Nanobody mutations against a bacterial FAD-dependent oxidoreductase

Target, a bacterial FAD-dependent oxidoreductase: MAQPVRFKVIVKAINYHDKDVASYQLYSEKRLPHFSPGQFIHLTIDEFDPSSFWPESRAFSVANAVLDRHTLNLTIGRQGDYTARILDELQIGDSIWAKGPYGEFCVDKMADCDRIVMIAGGTGVTPFCSFMDSAISLKLIPADEVILYYGARTSDLLIYHQLAERCSRAVSGFSAKYYVEHPLAGDNMVDINHGRLSIEAINADLGGCMNTVFYISGPKSMIQGFSQELVESYRVDSSRVILDAWE

Starting nanobody, numbered sequentially along the chain: QVQLVESGGGLVQAGGSLRLSCAASESTFGTYDVGWFRQAPGPEREFVATIEGYTGDTYYRNSVKGRFTISRDNAKNTVYLQMNNMKPEDTAVYYCAAENPAVRSDKGGFNYWGQGTQVTVSS

Backbone model:
Amino acid sequence: MAQPVRFKVIVKAINYHDKDVASYQLYSEKRLPHFSPGQFIHLTIDEFDPSSFWPESRAFSVANAVLDRHTLNLTIGRQGDYTARILDELQIGDSIWAKGPYGEFCVDKMADCDRIVMIAGGTGVTPFCSFMDSAISLKLIPADEVILYYGARTSDLLIYHQLAERCSRAVSGFSAKYYVEHPLAGDNMVDINHGRLSIEAINADLGGCMNTVFYISGPKSMIQGFSQELVESYRVDSSRVILDAWE
Amino acid sequence: QVQLVESGGGLVQAGGSLRLSCAASESTFGTYDVGWFRQAPGPEREFVATIEGYTGDTYYRNSVKGRFTISRDNAKNTVYLQMNNMKPEDTAVYYCAAENPAVRSDKGGFNYWGQGTQVTVSS
Repeated sequence: MAQPVRFKVIVKAINYHDKDVASYQLYSEKRLPHFSPGQFIHLTIDEFDPSSFWPESRAFSVANAVLDRHTLNLTIGRQGDYTARILDELQIGDSIWAKGPYGEFCVDKMADCDRIVMIAGGTGVTPFCSFMDSAISLKLIPADEVILYYGARTSDLLIYHQLAERCSRAVSGFSAKYYVEHPLAGDNMVDINHGRLSIEAINADLGGCMNTVFYISGPKSMIQGFSQELVESYRVDSSRVILDAWE
Repeated sequence: QVQLVESGGGLVQAGGSLRLSCAASESTFGTYDVGWFRQAPGPEREFVATIEGYTGDTYYRNSVKGRFTISRDNAKNTVYLQMNNMKPEDTAVYYCAAENPAVRSDKGGFNYWGQGTQVTVSS
């Protein structure tokens, strides 16, 4: 994996999905190191001298495959004071600093695996967005079957629904299922399941968990609860449950 | 969770040397970004030196360049600050701080801090 570097980015575009979630297109004038799908950057909006120590920052998964080696897409949710500052203060044209790549939550070829299952809650979909973007470009997935289970609170927060649909159409063996906890009035998308994402529903849809590797990203409580349930209740080998770990 | 314990502080004459140690509880400490910060009487902690875990790159406050050296011994899970040619203005409580950039956190920046060790430079 590439060594992390410090680099300046310019905010090229912002898409506000609601008051608490926005997507950012960031552009680096310098050619970036290779990013593996699932890696993240640390982003700071504070004043920074690159000859000094790294300031306060937050980690965000890169939501695109970074194929041009210049563009990083992020989706940022309001989680606390620093991300609130990002959402409230960051504007198109601003120059800010990032460092990366970081992280080992990367969907790789797995020996003895027929199927990869990706489980995403909310903005936890972003490492899988990078995977989907890469898979679309390469026309290739690392297993016979890759299935995304993607849950959000409302249908508006299925921000990456269209990307998942494009991946399903473009890549043989890839499919996605969607779960919306609080459907909005007028929601009539045929492929959306109403209710909270659950291991019970996933296991029923899969027809069992044999020869499957699970990748889980989302809120800390979902990651912990789902991994425990897979291992303890569904007897999945813990080495086949891979987590986008938080401290 | 990492716990950081500083040692090596004390009293030194101007022109003298001390070596501070920051020992960590985590066996993966070698990937952590680690820094030394100091607080003299007054309101603000100031940056002294940092070492990045992945690259080994080091950064120094201008006033300590050439006199202080930060280094890392991964076998001992320890980061050192070698302080040479010390001056009275180096008198402060020195804090070790760390961040694990390889893992996501709700707390950004240096979010693990030691208790501090007093360094006093007599004229």

All structures and effects described here come from computation, and none was measured in an experiment.

1. What happens with R104P and D106S in CDR3? Arg104 packs against target Phe40 and Trp246, hydrogen-bonds to Ser61 and the Glu247 backbone, and forms a salt bridge with Asp244. Nanobody Asp106 pairs with target Lys220. Result: The pair scores far below the starting design, which remains the current lead. The variant cannot be placed reliably on the target, so its contacts are unknown. Losing both charged partners is a plausible cause.

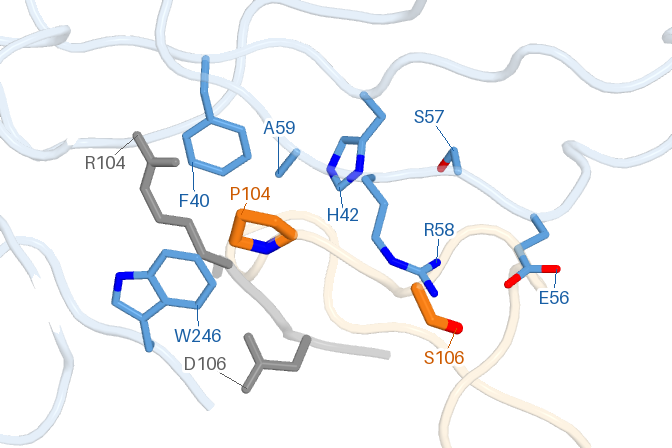
R104P and D106S overlaid on the earlier pose near target Phe40, Arg58 and Trp246, with old side chains gray, new ones orange and target residues blue. The close-ups each come from a single predicted structure, whose polar contacts are dashed; the description keeps to bonds found in a majority of the models.

2. How do T50E and G109D fare? Thr50 in CDR2 rests against target Phe53, while Gly109 in CDR3 grazes target residues Pro55 to Ser57. Result: They are expected to hurt badly and are dropped. Glu50 gains a salt bridge to target Arg6 and Asp109 hydrogen-bonds to target Ser57, but nanobody Phe110 loses contact with Phe53. The new polar bonds may not repay the cost of putting charges around this aromatic patch.

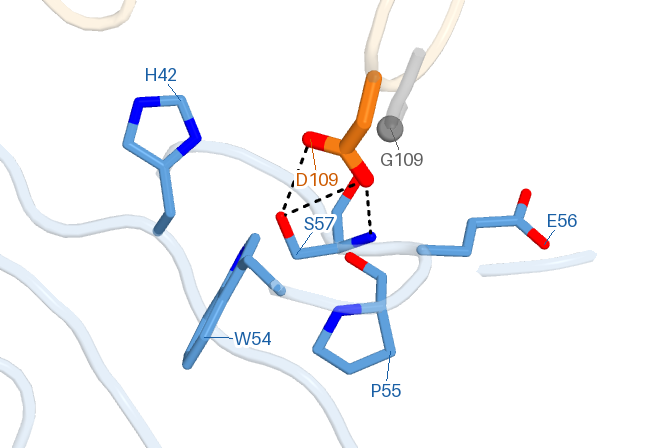
G109D beside target Trp54, Pro55, Glu56 and Ser57.

3. What about Y54F with G108L? Tyr54 in CDR2 lies against target Pro4 and Tyr102, and Gly108 in CDR3 brushes target Glu56, Ser57 and Arg58. Result: This round scores below the current lead. The new Phe54 keeps the same packing and Leu108 meets target Glu56, but the nanobody loses its Lys220 salt bridge and its Tyr112 packing on target Glu247. Leucine may shift CDR3, though the missing tyrosine hydroxyl could also matter.

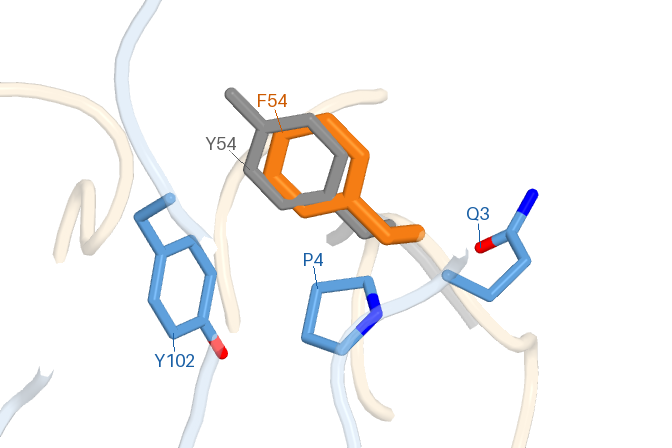
Y54F beside target Gln3, Pro4 and Tyr102.

4. What follows from T31N with R104P? Thr31 in CDR1 has no lasting contact, whereas Arg104 binds target Ser61 and Asp244 and packs on Phe40 and Trp246. Result: The combination is predicted to be very harmful and is discarded. Asn31 makes no lasting contact either. Pro104 still touches both target rings but lacks the Ser61 and Asp244 bonds, and nanobody Phe110 and Tyr112 lose their packing. Proline is the likelier cause, although it is not tested alone.

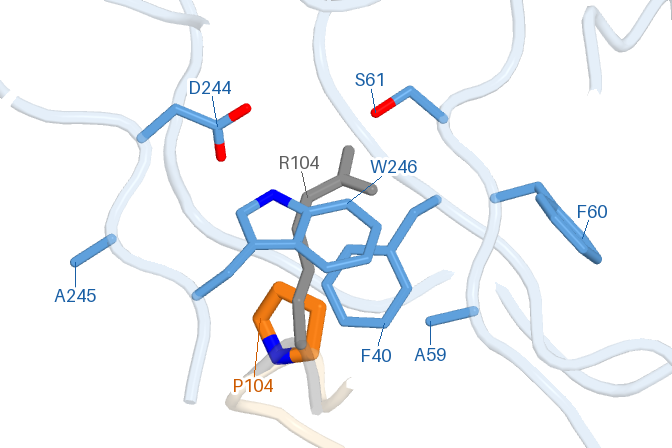
R104P among target Phe40, Ser61, Asp244 and Trp246.

5. Does T50F change anything? The CDR2 threonine packs against target Phe53. Result: It is predicted to be harmless but no improvement, so Thr50 stays. Phenylalanine touches the same target ring, while nanobody Tyr112 stops packing on target Glu247. There seems to be room for a larger uncharged side chain, with no net reward.

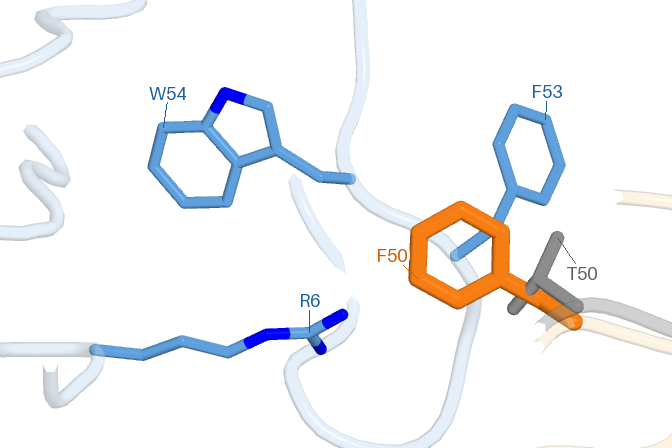
T50F near target Arg6, Phe53 and Trp54.

6. How does CDR3 respond to N100H and G108E? Asn100 only skims target Glu247, and Gly108 sits lightly against target Glu56, Ser57 and Arg58. Result: The two are expected to hurt and are not kept. His100 remains peripheral, while Glu108 presses against target Glu56. Repulsion between the two acids is a likely contributor.

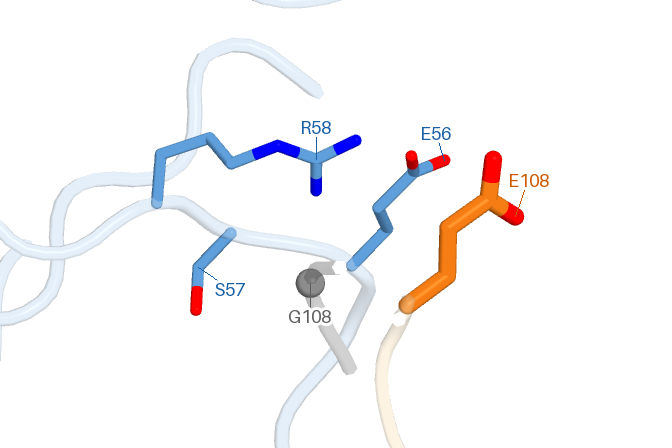
G108E beside target Glu56, Ser57 and Arg58.

7. What does R104Y do alone? The CDR3 arginine combines aromatic packing with bonds to target Ser61 and Asp244. Result: Tyrosine scores below the current lead, so arginine stays. It keeps the Ser61 hydrogen bond, adds packing on target Ala59 and Phe60, and gains a backbone bond to Ala245. Like proline, however, it cannot form a salt bridge with Asp244, which suggests that charge matters more here than extra contact.

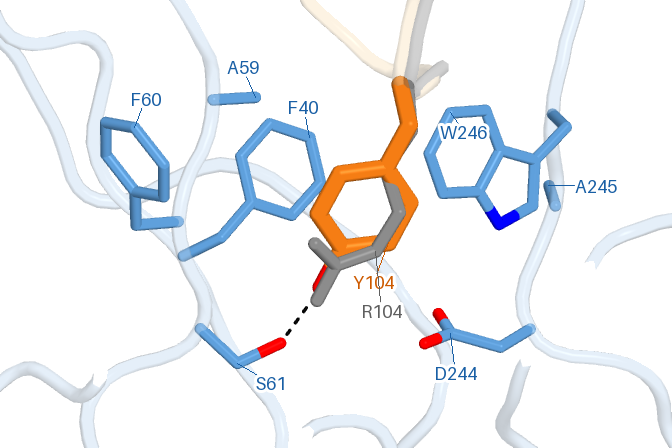
R104Y among target Phe40, Ala59, Phe60, Ser61, Asp244 and Trp246.

8. What comes of D106S with K107R? In CDR3, Asp106 forms a salt bridge with target Lys220, and Lys107 hardly reaches target Arg58. Result: This pair is expected to help and becomes the current lead. Ser106 gives up the salt bridge. Arg107 packs on Arg58 despite their like charges, and its backbone bonds to target Ser57 and Arg58. Nanobody Ser105 now engages target Trp246 and Glu247, though other Glu247 contacts are lost. The loop appears to settle better, but neither mutation can be credited separately.

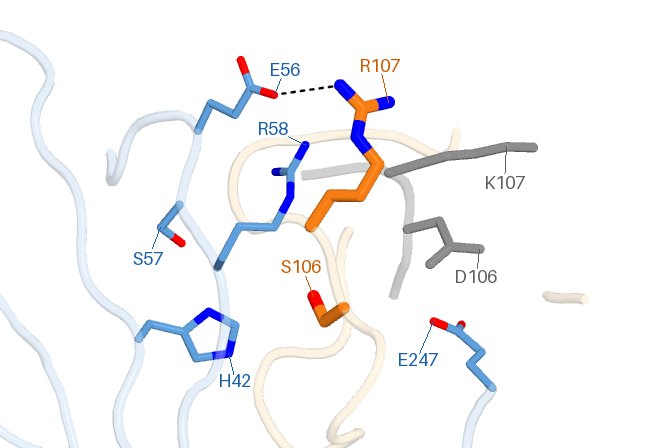
D106S and K107R near target His42, Ser57 and Arg58, with the old binder overlaid on the new pose.

9. How does G108E fare by itself in the reshaped CDR3? Gly108 lightly touches target His42 and Pro55 to Ser57. Result: It is predicted to be harmful, and glycine stays. Glu108 forms a salt bridge with target Arg58 but again lies close to Glu56, and nanobody Arg107 loses its backbone bonds. Since the leucine variant also fell behind, this position may need glycine's small size or flexibility.

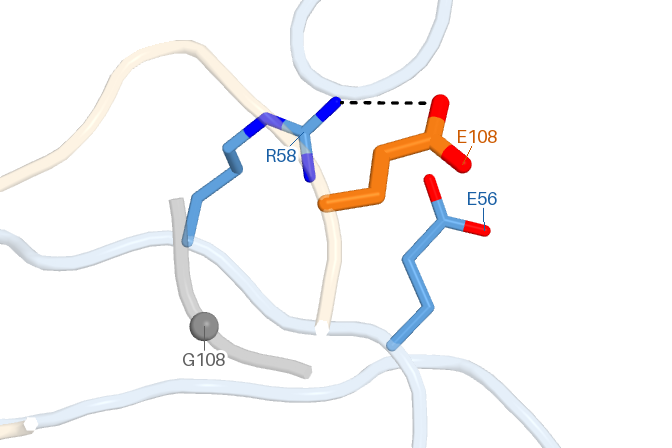
G108E near target Glu56 and Arg58, with the old binder overlaid on the new pose.

10. What is the effect of T55S and V103L? Thr55 in CDR2 packs on target Gln3, and Val103 in CDR3 on target Glu247. Result: Together they score above the current lead and replace it. The Ser55 backbone hydrogen-bonds to Gln3, and Leu103 keeps the Glu247 contact. Nanobody Gly109 gains a backbone bond to target Trp54, while Arg107 loses one to target Arg58. These small shifts do not clearly explain the gain or show which mutation supplies it.

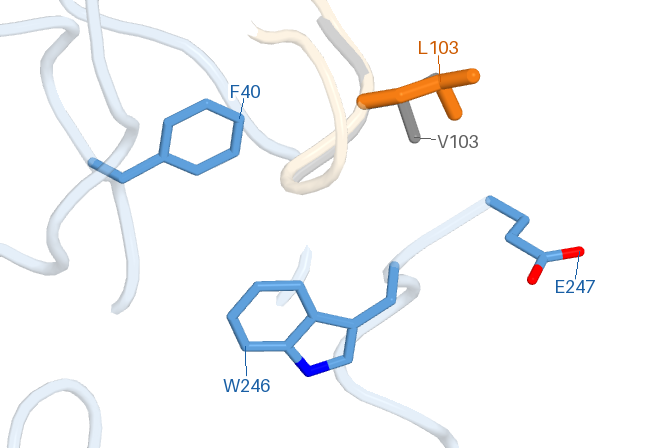
V103L near target Phe40, Trp246 and Glu247.

11. What about A102M and S106E in CDR3? Ala102 grazes target Phe40 and Tyr102, and Ser106 grazes target His42 and Ser57 to Ala59. Result: The variant scores far below the current lead and is set aside. Met102 reaches target Met1 and Tyr102 to Glu104, and Glu106 restores a salt bridge to target Lys220. Meanwhile, nanobody Glu52, Tyr54 and Arg107 lose links to target Lys99, Tyr102 and Ser57, respectively. The longer side chains may gain their contacts by disturbing the existing fit.

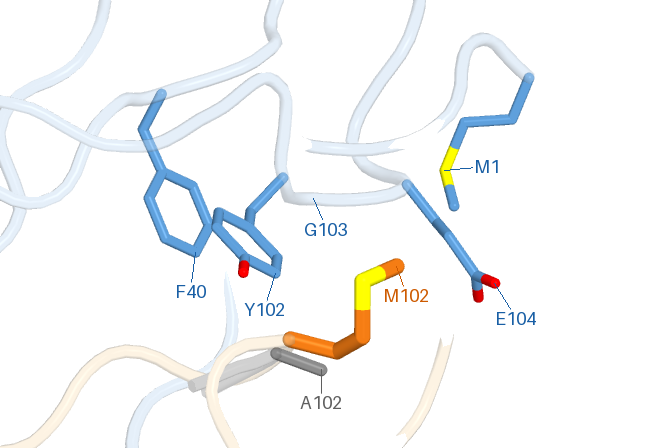
A102M beside target Met1, Phe40, Tyr102, Gly103 and Glu104.

12. How does P101L fare? This CDR3 proline packs on target His42 and Tyr102, and its backbone hydrogen-bonds to His42. Result: Leucine is predicted to be helpful and joins the current lead. It preserves those contacts and also reaches target Trp54 and Lys99, although nanobody Gly109 loses its bond to Trp54. The longer nonpolar side chain probably fills space between the target's rings and the hydrocarbon part of the lysine.

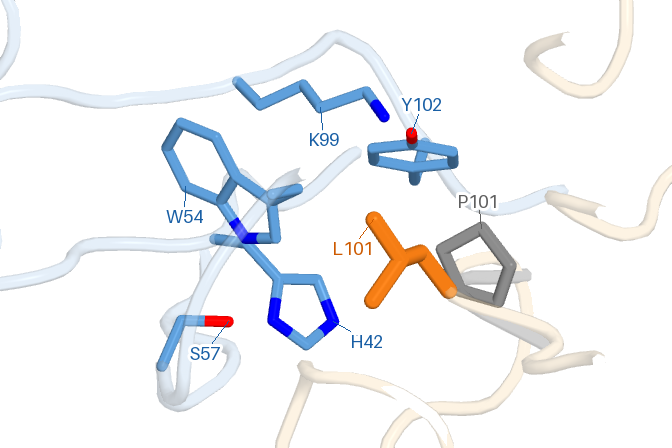
P101L among target His42, Trp54, Lys99 and Tyr102.

13. What does S106I do? Ser106 in CDR3 has only glancing contact with target His42 and Ser57. Result: The mutation is expected to hurt, so serine stays. Isoleucine finds no real packing. Nanobody Ser105 and Arg107 lose backbone bonds to target Trp246 and Ser57, with Gly108 taking over the latter. A branched side chain may distort this stretch of the loop.

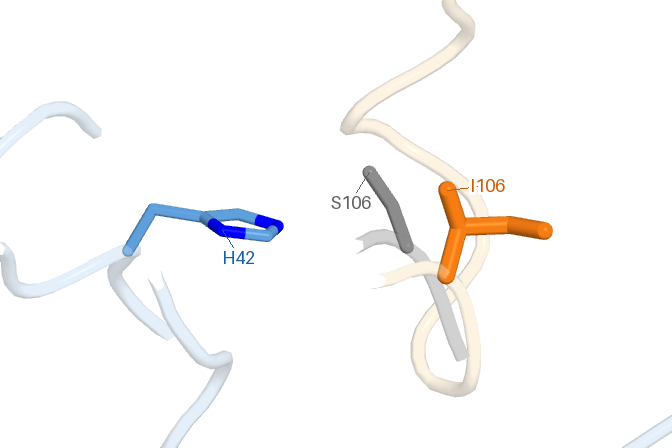
S106I near target His42.

14. Do E52D and R107H make a difference? Glu52 in CDR2 forms salt bridges with target Arg6 and Lys99. Arg107 in CDR3 packs on target Arg58 and bonds to the Ser57 backbone. Result: The pair scores about level with the current lead and is not adopted. Asp52 holds both salt bridges. His107 keeps the backbone bond and packing and adds a hydrogen bond to Arg58, while nanobody Ser105 stops packing on target Trp246. The main interactions survive, which probably explains the tie.

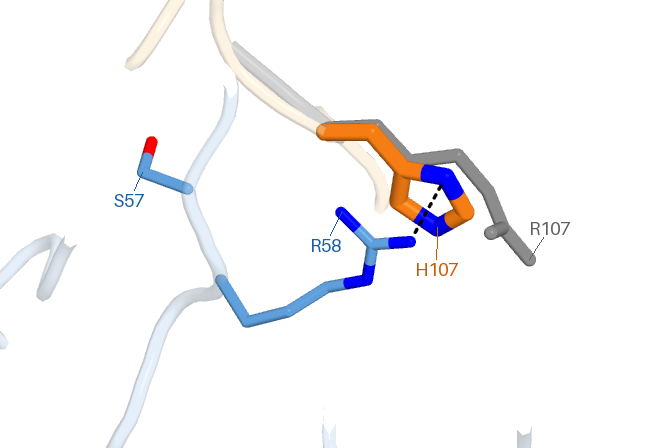
R107H beside target Ser57 and Arg58.

15. What happens with S105W? Ser105 in CDR3 rests on target Trp246 and hydrogen-bonds to its backbone. Result: Tryptophan is predicted to be harmless, with no gain, and serine is retained. The large ring spreads over target Ala245 to Glu247, but the hydrogen bonds disappear and nanobody Arg104 no longer packs on Trp246. The gains and losses seem to cancel.

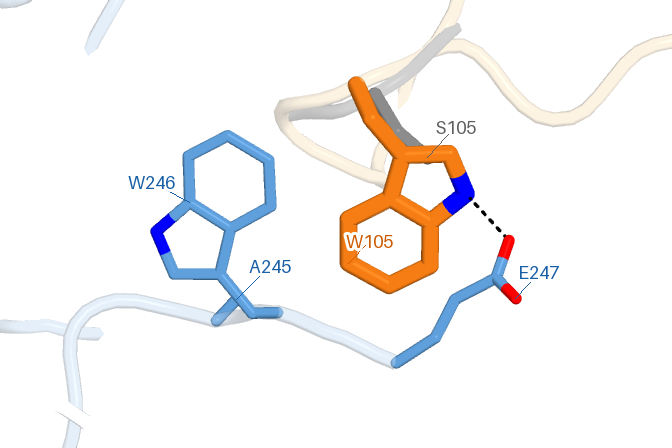
S105W beside target Ala245, Trp246 and Glu247.

16. How does D33S compare? Asp33 in CDR1 forms a salt bridge with target Lys99. Result: Serine scores below the current lead and is left out. It scarcely reaches Lys99, and nanobody Leu101 loses its packing on target Trp54. The aspartate's charge probably helps hold this region together.

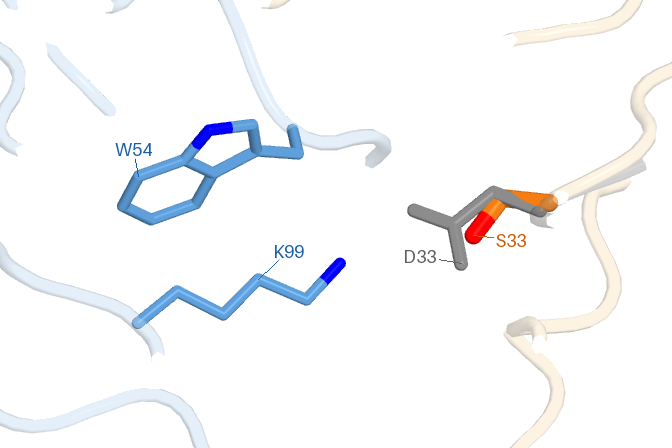
D33S near target Trp54 and Lys99.

17. What do D33Q and F110I do together? Asp33 in CDR1 pairs with target Lys99, and Phe110 in CDR3 packs on target Phe53. Result: They are predicted to be harmful, so the current lead stands. Gln33 hydrogen-bonds to target Arg6 and the Trp54 backbone and packs on Phe53 and Trp54, while Ile110 still touches Phe53. As with serine, the Lys99 salt bridge is missing, though losing the aromatic ring at 110 may contribute.

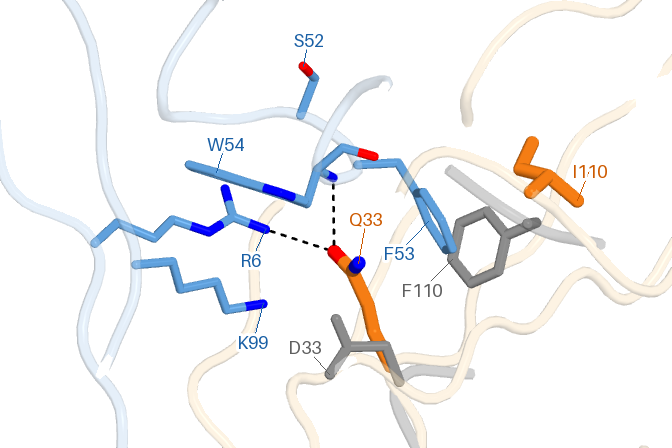
D33Q and F110I near target Arg6, Phe53, Trp54 and Lys99.

The best design is the lead from round 12, carrying T55S, P101L, V103L, D106S and K107R. It scores far above the start, and its interface is predicted with confidence.

Final nanobody: QVQLVESGGGLVQAGGSLRLSCAASESTFGTYDVGWFRQAPGPEREFVATIEGYSGDTYYRNSVKGRFTISRDNAKNTVYLQMNNMKPEDTAVYYCAAENLALRSSRGGFNYWGQGTQVTVSS

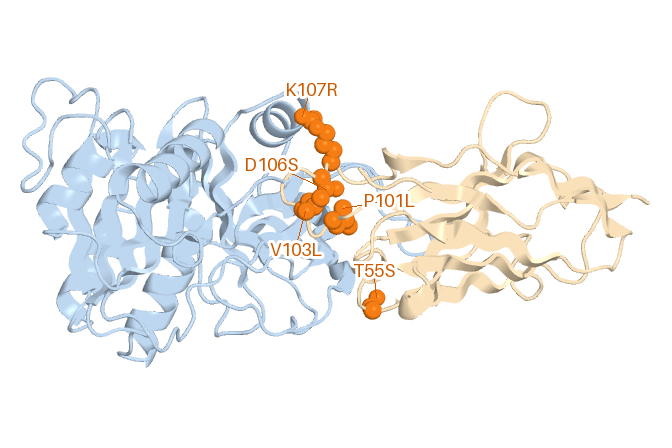
The final complex, with the target pale blue, the nanobody pale orange and the side chains that differ from the start as orange spheres.

What does this target want from a binder? The predictions favor arginine at nanobody position 104, where it can pair with target Asp244, bond to Ser61 and pack on Phe40 and Trp246. They favor acidic residues facing target Lys99 and Arg6: aspartate at 33, and glutamate or apparently aspartate at 52. Leucine at 101 suits the space among target His42, Trp54, Lys99 and Tyr102.

Target Phe53 is best met by uncharged side chains, here framework Phe37 and Phe47 together with Phe110 and either threonine or phenylalanine at 50. Nanobody Tyr54 and Tyr59 add packing on target Pro4 and Tyr102 and on Arg6 and Ser51, respectively.

In the rest of CDR3, the predictions favor serine at 106 and glycine at 108, with Ser105 and Arg107 making backbone bonds to target Trp246 and Ser57. Positions 105 and 107 tolerate some change. The predictions argue against removing the charge at 33 or 104, adding bulk at 106 or 108, and placing an acid beside target Glu56. A new salt bridge is not enough for a predicted gain when it comes with the loss of existing packing or backbone bonds.